Biochemist: The target is the molecular chaperone Skp from Bacteroidota, possibly one domain of it: MKKIVVSLLLLMAVGFSANAQRYCIIDSKYILDRMVDYKDAQTRLDQMSKTWQTEIDTRMQEVDRMYKSYEAERAMLSDDMRKKREDEIMQKEKAAKDLQKQRFGYEGDLFKERQKLVKPIQDKVYNAVQKFAQTKSYDAVLDKAGGVTLFYADPKLDKSEDVLKLLGINK

The starting nanobody, numbered sequentially, is: DVQLVESGGGLVQPGGSLRLSCAASESIFRDFTMAWYRQGPGEQRELVAVITSAGRTNYADSVKGRFTISRDNAKNMVYLLMSNLRPEDTAVYYCNRRGFDPWGQGTQVTVSS

Co-folded model of the target and the binder:
């Protein structure tokens, strides 16, 4: 009788110790926005994008001038000269369009520079979150900025400031 | 052998709307500036709207705020949405690569009571 009761109590105690699930929330956008190297990377990407867009706009303005000049002059040109002028305009416009695709197109220069500059910083945040979760024994971490719909969360669940401390960011 | 086919014209009352369409026979047009022109009775052909290969638009003063040029590069289509039409908008409308040969047949738009 007593041996059976003691065994049942030990089984219940083991069951209680095995059952806790722990999770927290972070805001990766909030964390990244407080990182100086992330801000610098975004500033550099914005400057590159602006420079490239200005170059493309300048080329397109030249193309516009070529169209206008041709419209004004075409009545006085031979058929052969009209074709030559049309071919020159076509070549210039295609080159400008191809440059736009190279810079801003799918997996183009801007995409590659974003990966090069931003990915290492995102990896720093990922690694800090992993270390925080392991050190504090969390089973899962939800990223509030990752498209999760939260109607309400207790502010105590948000550990973004703790992750910032691990990254060495106190101000 | 490039062909431009305009459509969507018709008779409409003042204040009405129409959408003109332009089909190009070759996909190369998606990379180039396209325009709509119009020619009224006894008038010279005039530029109405321009859309560049990058999507920038420009309009004649007489149609600003009433007409919208657009393009669908996947379908090789250029459009002209005309709103608040007036009798003076009556013309044959042409789609063209901004003054290049060749020209299409055009589509008639008539704005009348």

Structural biologist: All structures and binding outcomes here are computed predictions, not measurements.

Biochemist: Do Arg98Phe and Asp101Ser together weaken the nanobody's binding?

Structural biologist: Yes, predicted binding is far weaker. In the starting CDR3, Arg98 forms a salt bridge with target Asp64, and Asp101 with target Arg74. Removing both charges may explain the drop, but the variant has no reliable pose.

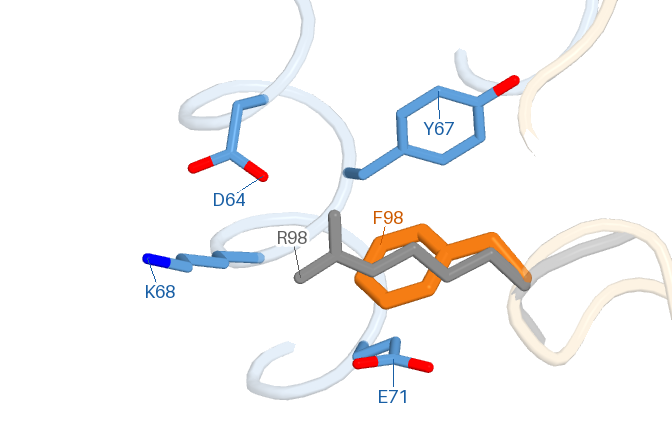
Arg98Phe overlaid on the earlier pose, with the old side chain gray, the new one orange, and target Asp64, Tyr67, Lys68 and Glu71 blue. These views use one predicted model apiece and draw its polar contacts as dashes; only those that persist from model to model count as bonds in the text.

Biochemist: Is binding preserved, improved or reduced following Phe32Ile?

Structural biologist: Improved, in the prediction, so it carries forward. In CDR1, Phe32 lies against target Met90, Glu93 and Lys94, while isoleucine keeps only Met90. The smaller residue may let its neighbors settle: binder Arg30 and Thr33 gain backbone hydrogen bonds to target Lys97 and Tyr67, respectively, and Asp31 gains a salt bridge to Lys97.

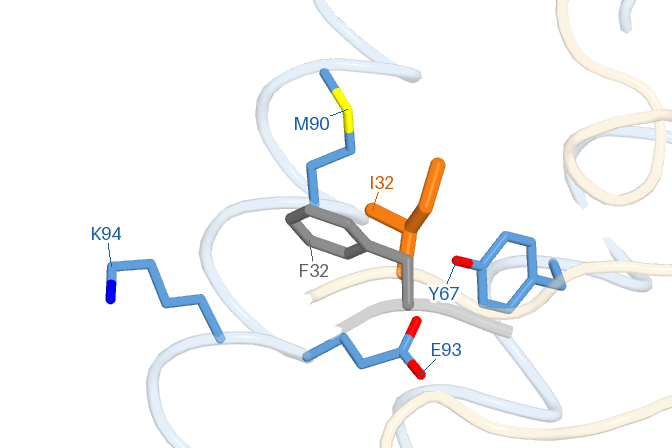
Phe32Ile beside target Tyr67, Met90, Glu93 and Lys94.

Biochemist: Would adding Ile32Gly and Ala54Leu make it bind less well?

Structural biologist: No, it is predicted to bind better, becoming the best design so far. In CDR2, Ala54 grazes target Gln100, whereas leucine nestles against Met60, Lys97 and Gln100. Glycine gives up target Met90, but binder Arg97 picks it up and hydrogen-bonds to target Tyr67. Added nonpolar contact, a roomier CDR1, or both could be responsible.

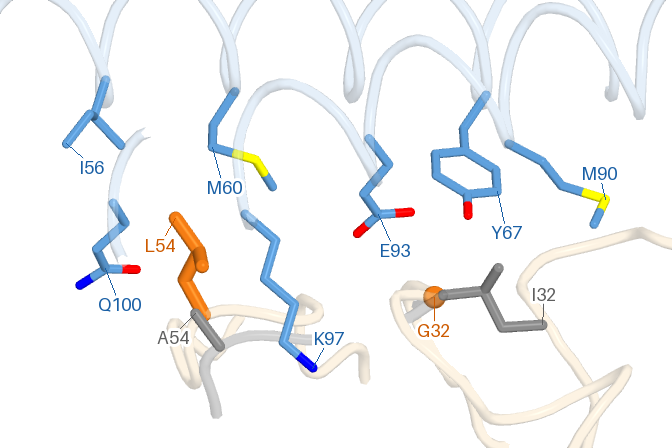
Ala54Leu and Ile32Gly with target Met60, Tyr67, Met90, Lys97 and Gln100.

Biochemist: Does Gly99Arg make that design a weaker binder?

Structural biologist: Yes, much weaker, as modelled. This CDR3 position keeps its backbone hydrogen bond to target Arg74 and adds packing against Glu71 and Arg74, while binder Thr33 loses its backbone bond to target Tyr67. Bulk, or positive charge beside Arg74, may disturb the fit.

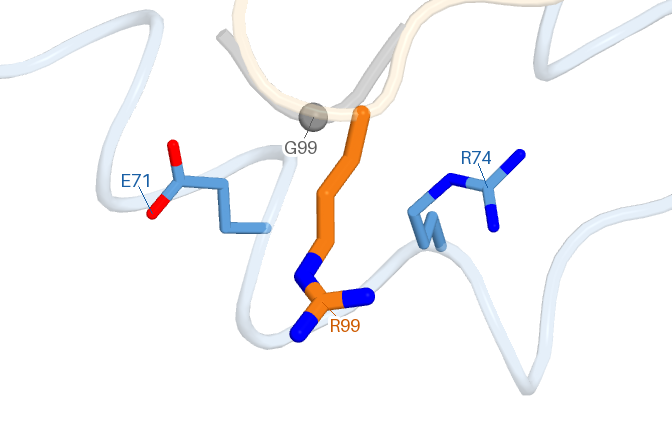
Gly99Arg beside target Glu71 and Arg74.

Biochemist: Does Asp31Asn preserve, improve or reduce binding?

Structural biologist: Predicted binding is preserved, and without a gain Asp31 stays. Asparagine still rests against target Lys94 and Lys97, with a hydrogen bond replacing the Lys97 salt bridge, so the charge seems dispensable.

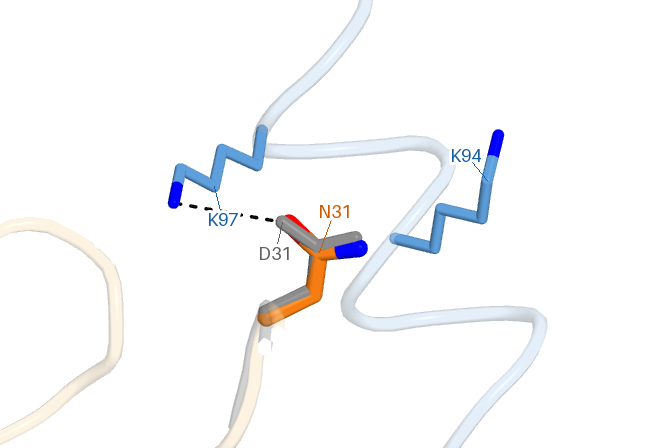
Asp31Asn beside target Lys94 and Lys97.

Biochemist: Would Gly32Asn with Leu54Tyr bind less well than the best design so far?

Structural biologist: Yes, far less well, by prediction. Asn32 makes only glancing contact, and Tyr54 keeps target Met60 but loses Lys97 and Gln100. Binder Asp31, Thr33 and Thr52 also lose contacts, suggesting that one or both larger residues displace the loops.

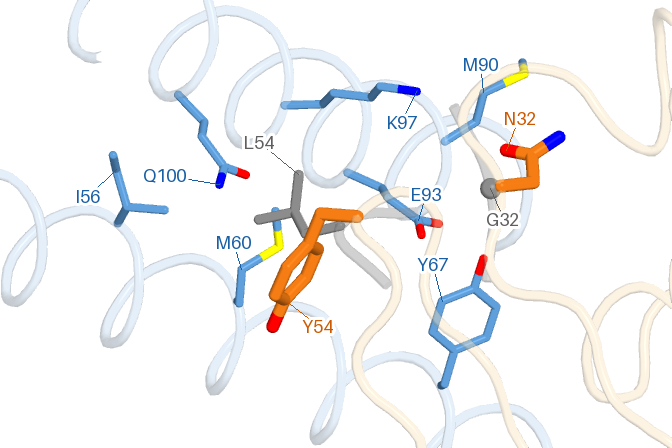
Leu54Tyr and Gly32Asn with target Met60, Met90, Glu93, Lys97 and Gln100.

Biochemist: Do Gly32Lys and Arg98Tyr weaken binding?

Structural biologist: Yes, the predicted loss is large. In the best design so far, Arg98 pairs with target Asp64 and Glu71, which neutral tyrosine cannot match. Lysine might also crowd CDR1, but no dependable pose emerges to show either effect.

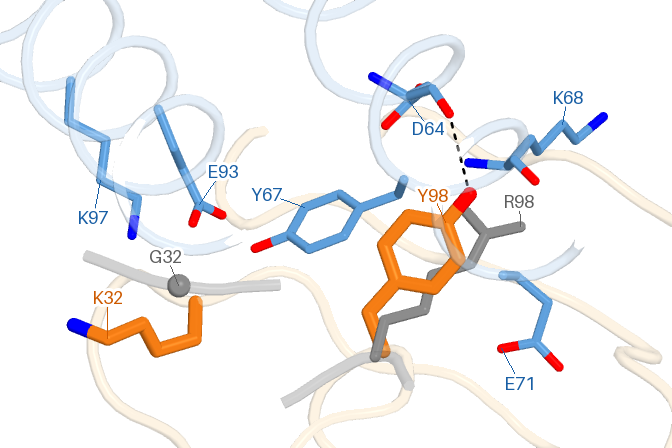
Arg98Tyr and Gly32Lys with target Asp64, Tyr67, Glu71, Glu93 and Lys97.

Biochemist: How does binding fare following Arg98His and Phe100Trp?

Structural biologist: It is sharply reduced in the prediction, with the nanobody's placement uncertain. CDR3's Phe100 normally sits among target Tyr67, Tyr70, Glu86, Ile89 and Met90. Tryptophan may overfill that largely hydrophobic patch, and short, mostly neutral histidine probably cannot sustain arginine's salt bridges.

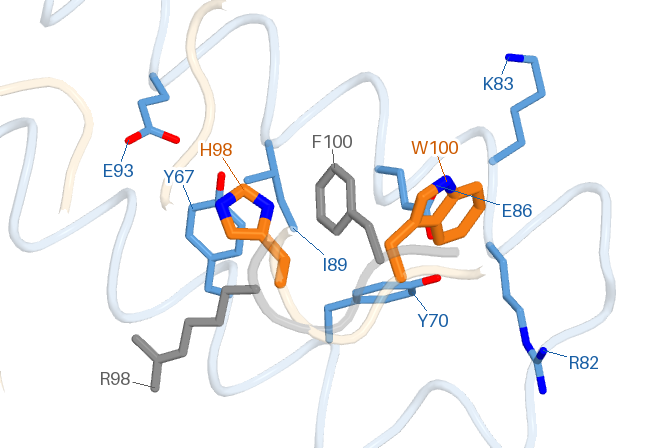
Arg98His and Phe100Trp overlaid on the earlier pose, with target Tyr67, Tyr70, Glu86 and Ile89.

Biochemist: Would the variant with Arg56Lys and Asp101Tyr bind less well?

Structural biologist: No, about as well, as computed, and neither mutation is kept. Lys56 in CDR2 loses arginine's salt bridge to target Asp57. Tyr101 trades salt bridges with target Arg74 and Arg82 for packing against them, and removes a negative charge near target Glu86. Gains and losses may cancel.

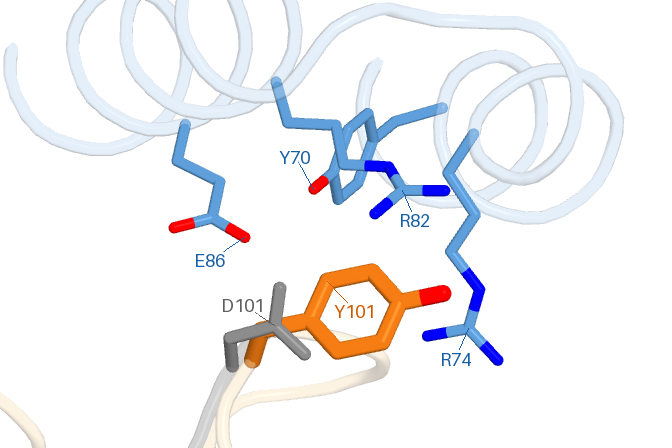
Asp101Tyr beside target Tyr70, Arg74, Arg82 and Glu86.

Biochemist: Is the binder weaker with Leu54Lys and Phe100Gln?

Structural biologist: Yes, it is expected to be far weaker, and it finds no convincing pose. Both mutations replace hydrophobic side chains with polar ones, plausibly a poor match for the patches around target Met60 and Ile89.

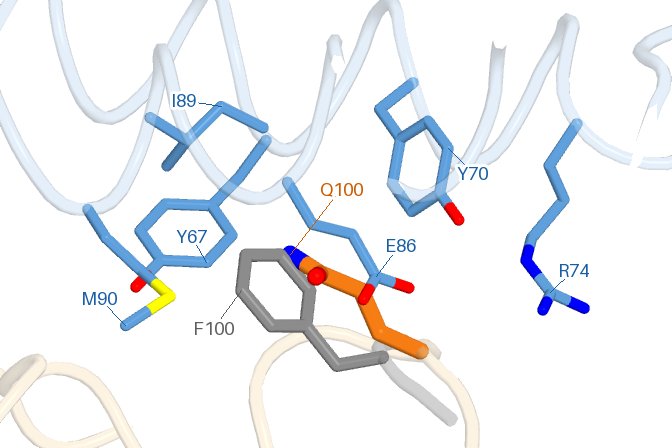
Phe100Gln overlaid on the earlier pose, with target Tyr67, Tyr70, Ile89 and Met90.

Biochemist: Is binding preserved, improved or reduced with Thr33Tyr and Asp101Tyr?

Structural biologist: Greatly reduced, the prediction says. Tyr33 reaches additional target residues, Met60, Val63 and Asp64, but loses threonine's side-chain hydrogen bond to Glu93 and backbone bond to Tyr67. Tyr101 contacts only target Arg74. Since Asp101Tyr is tolerated alongside Arg56Lys, suspicion falls on Tyr33, though nothing isolates it.

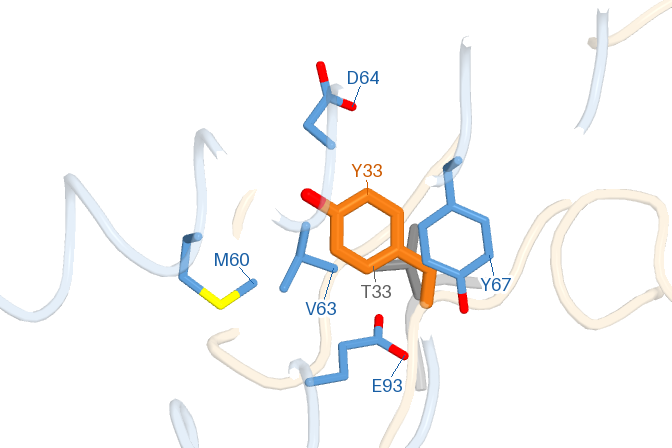
Thr33Tyr beside target Met60, Val63, Asp64, Tyr67 and Glu93.

Biochemist: Would Asp31Glu bind less well than the best design so far?

Structural biologist: No, predicted binding is similar, so Asp31 remains. The longer acid loses contact with target Lys94 but retains the packing and salt bridge with Lys97, which apparently suffice.

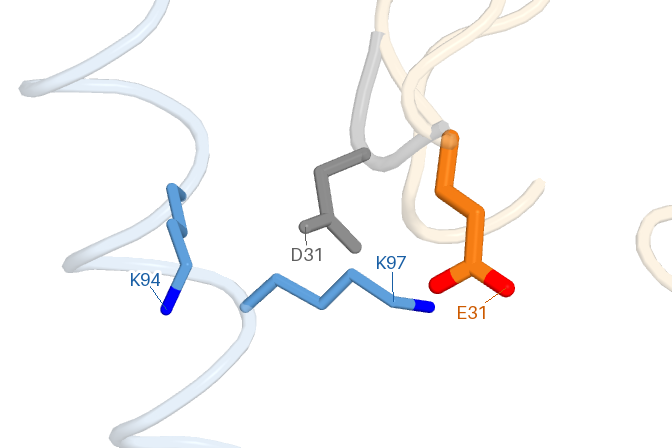
Asp31Glu beside target Lys94 and Lys97.

Biochemist: Does Thr33Ser make a weaker binder?

Structural biologist: Not weaker, just equivalent in the prediction, and Thr33 stays. Serine also has a hydroxyl and keeps the bonds to target Tyr67 and Glu93, so threonine's methyl seems unnecessary. Binder Arg98 loses its salt bridge to target Glu71 without evident cost.

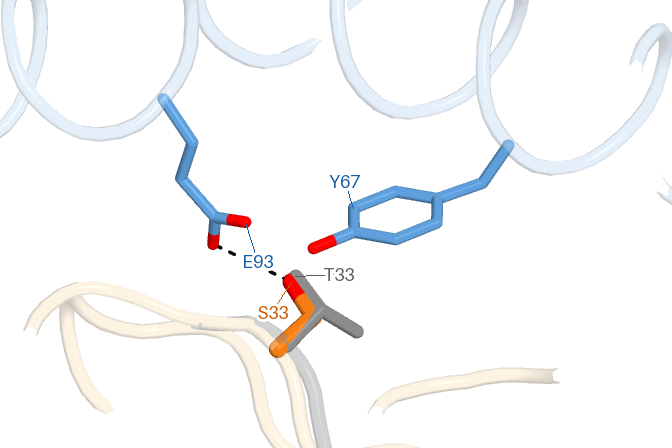
Thr33Ser beside target Tyr67 and Glu93.

Biochemist: What happens to binding following Thr33Arg and Arg97Gln?

Structural biologist: Predicted binding falls steeply, leaving no trustworthy pose. Thr33 and CDR3's Arg97 both normally engage target Tyr67 and Glu93. Arginine may be too large at position 33, and glutamine cannot form the salt bridge to Glu93.

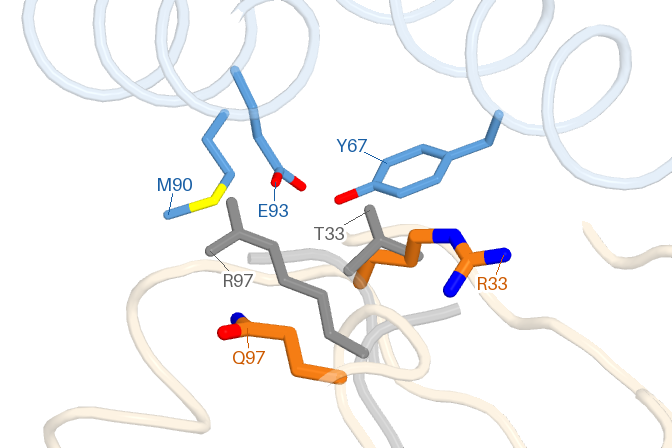
Thr33Arg and Arg97Gln with target Tyr67, Met90 and Glu93.

Biochemist: Would Leu54Thr with Arg97Trp bind less well?

Structural biologist: Yes, far less well, as modelled. Threonine offers less nonpolar surface to target Met60, and tryptophan lacks the charge that pairs with target Glu93. Either could matter, but the new contacts are unresolved.

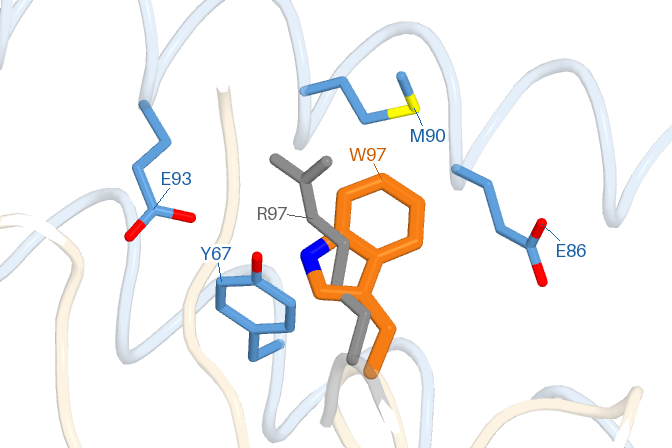
Arg97Trp overlaid on the earlier pose, with target Tyr67, Glu86, Met90 and Glu93.

Biochemist: Do Gly32Gln and Phe100Leu preserve, improve or reduce binding?

Structural biologist: They greatly reduce predicted binding. Leucine may underfill the space between target Tyr67, Tyr70 and Ile89, and glutamine may crowd CDR1. Without a settled pose, both remain conjecture.

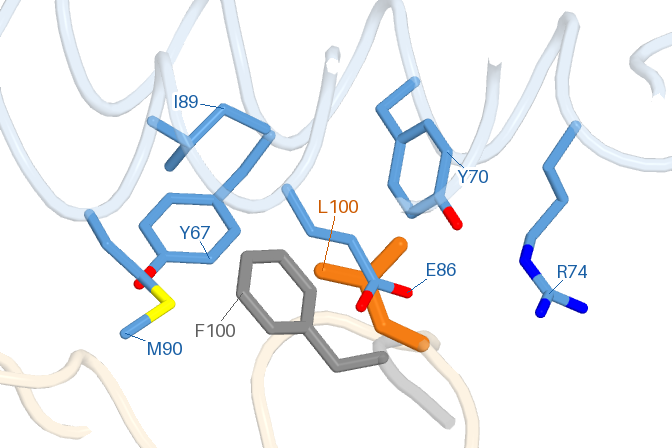
Phe100Leu overlaid on the earlier pose, with target Tyr67, Tyr70, Ile89 and Met90.

Biochemist: Which design is best overall?

Structural biologist: The one carrying Phe32Gly and Ala54Leu, predicted to bind far better than the start, with moderate confidence in its interface: DVQLVESGGGLVQPGGSLRLSCAASESIFRDGTMAWYRQGPGEQRELVAVITSLGRTNYADSVKGRFTISRDNAKNMVYLLMSNLRPEDTAVYYCNRRGFDPWGQGTQVTVSS

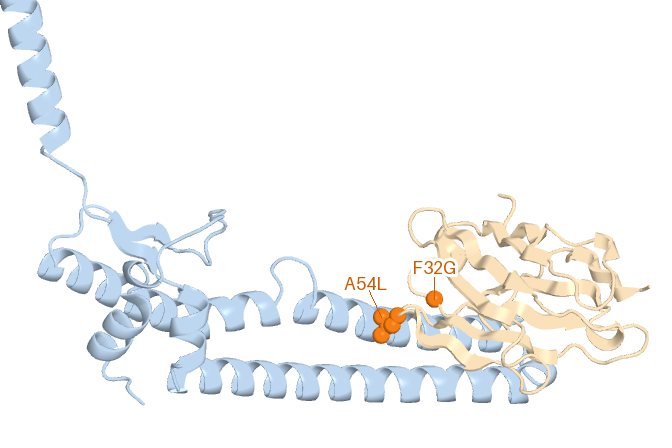
The final complex, with the target pale blue, the binder pale orange and the changes at binder positions 32 and 54 as orange spheres.

Biochemist: What does this target want from a binder?

Structural biologist: On this helical surface, the predictions favor hydrophobic contacts supported by polar ones. Binder Phe100 covers the patch around target Tyr70 and Ile89, and Leu54 lies against target Met60. Binder Arg97 pairs with target Glu93, and Arg98 with target Asp64 and Glu71. A small hydroxyl side chain suits binder position 33, and glycine suits 32 and 99. Position 31 accepts aspartate, asparagine or glutamate, while 56 and 101 show some latitude.

The predictions disfavor arginine at 99, and variants that enlarge 32 or 33 or replace Leu54, Arg97, Arg98 or Phe100. Those variants all carry paired mutations, so each position's own share remains uncertain.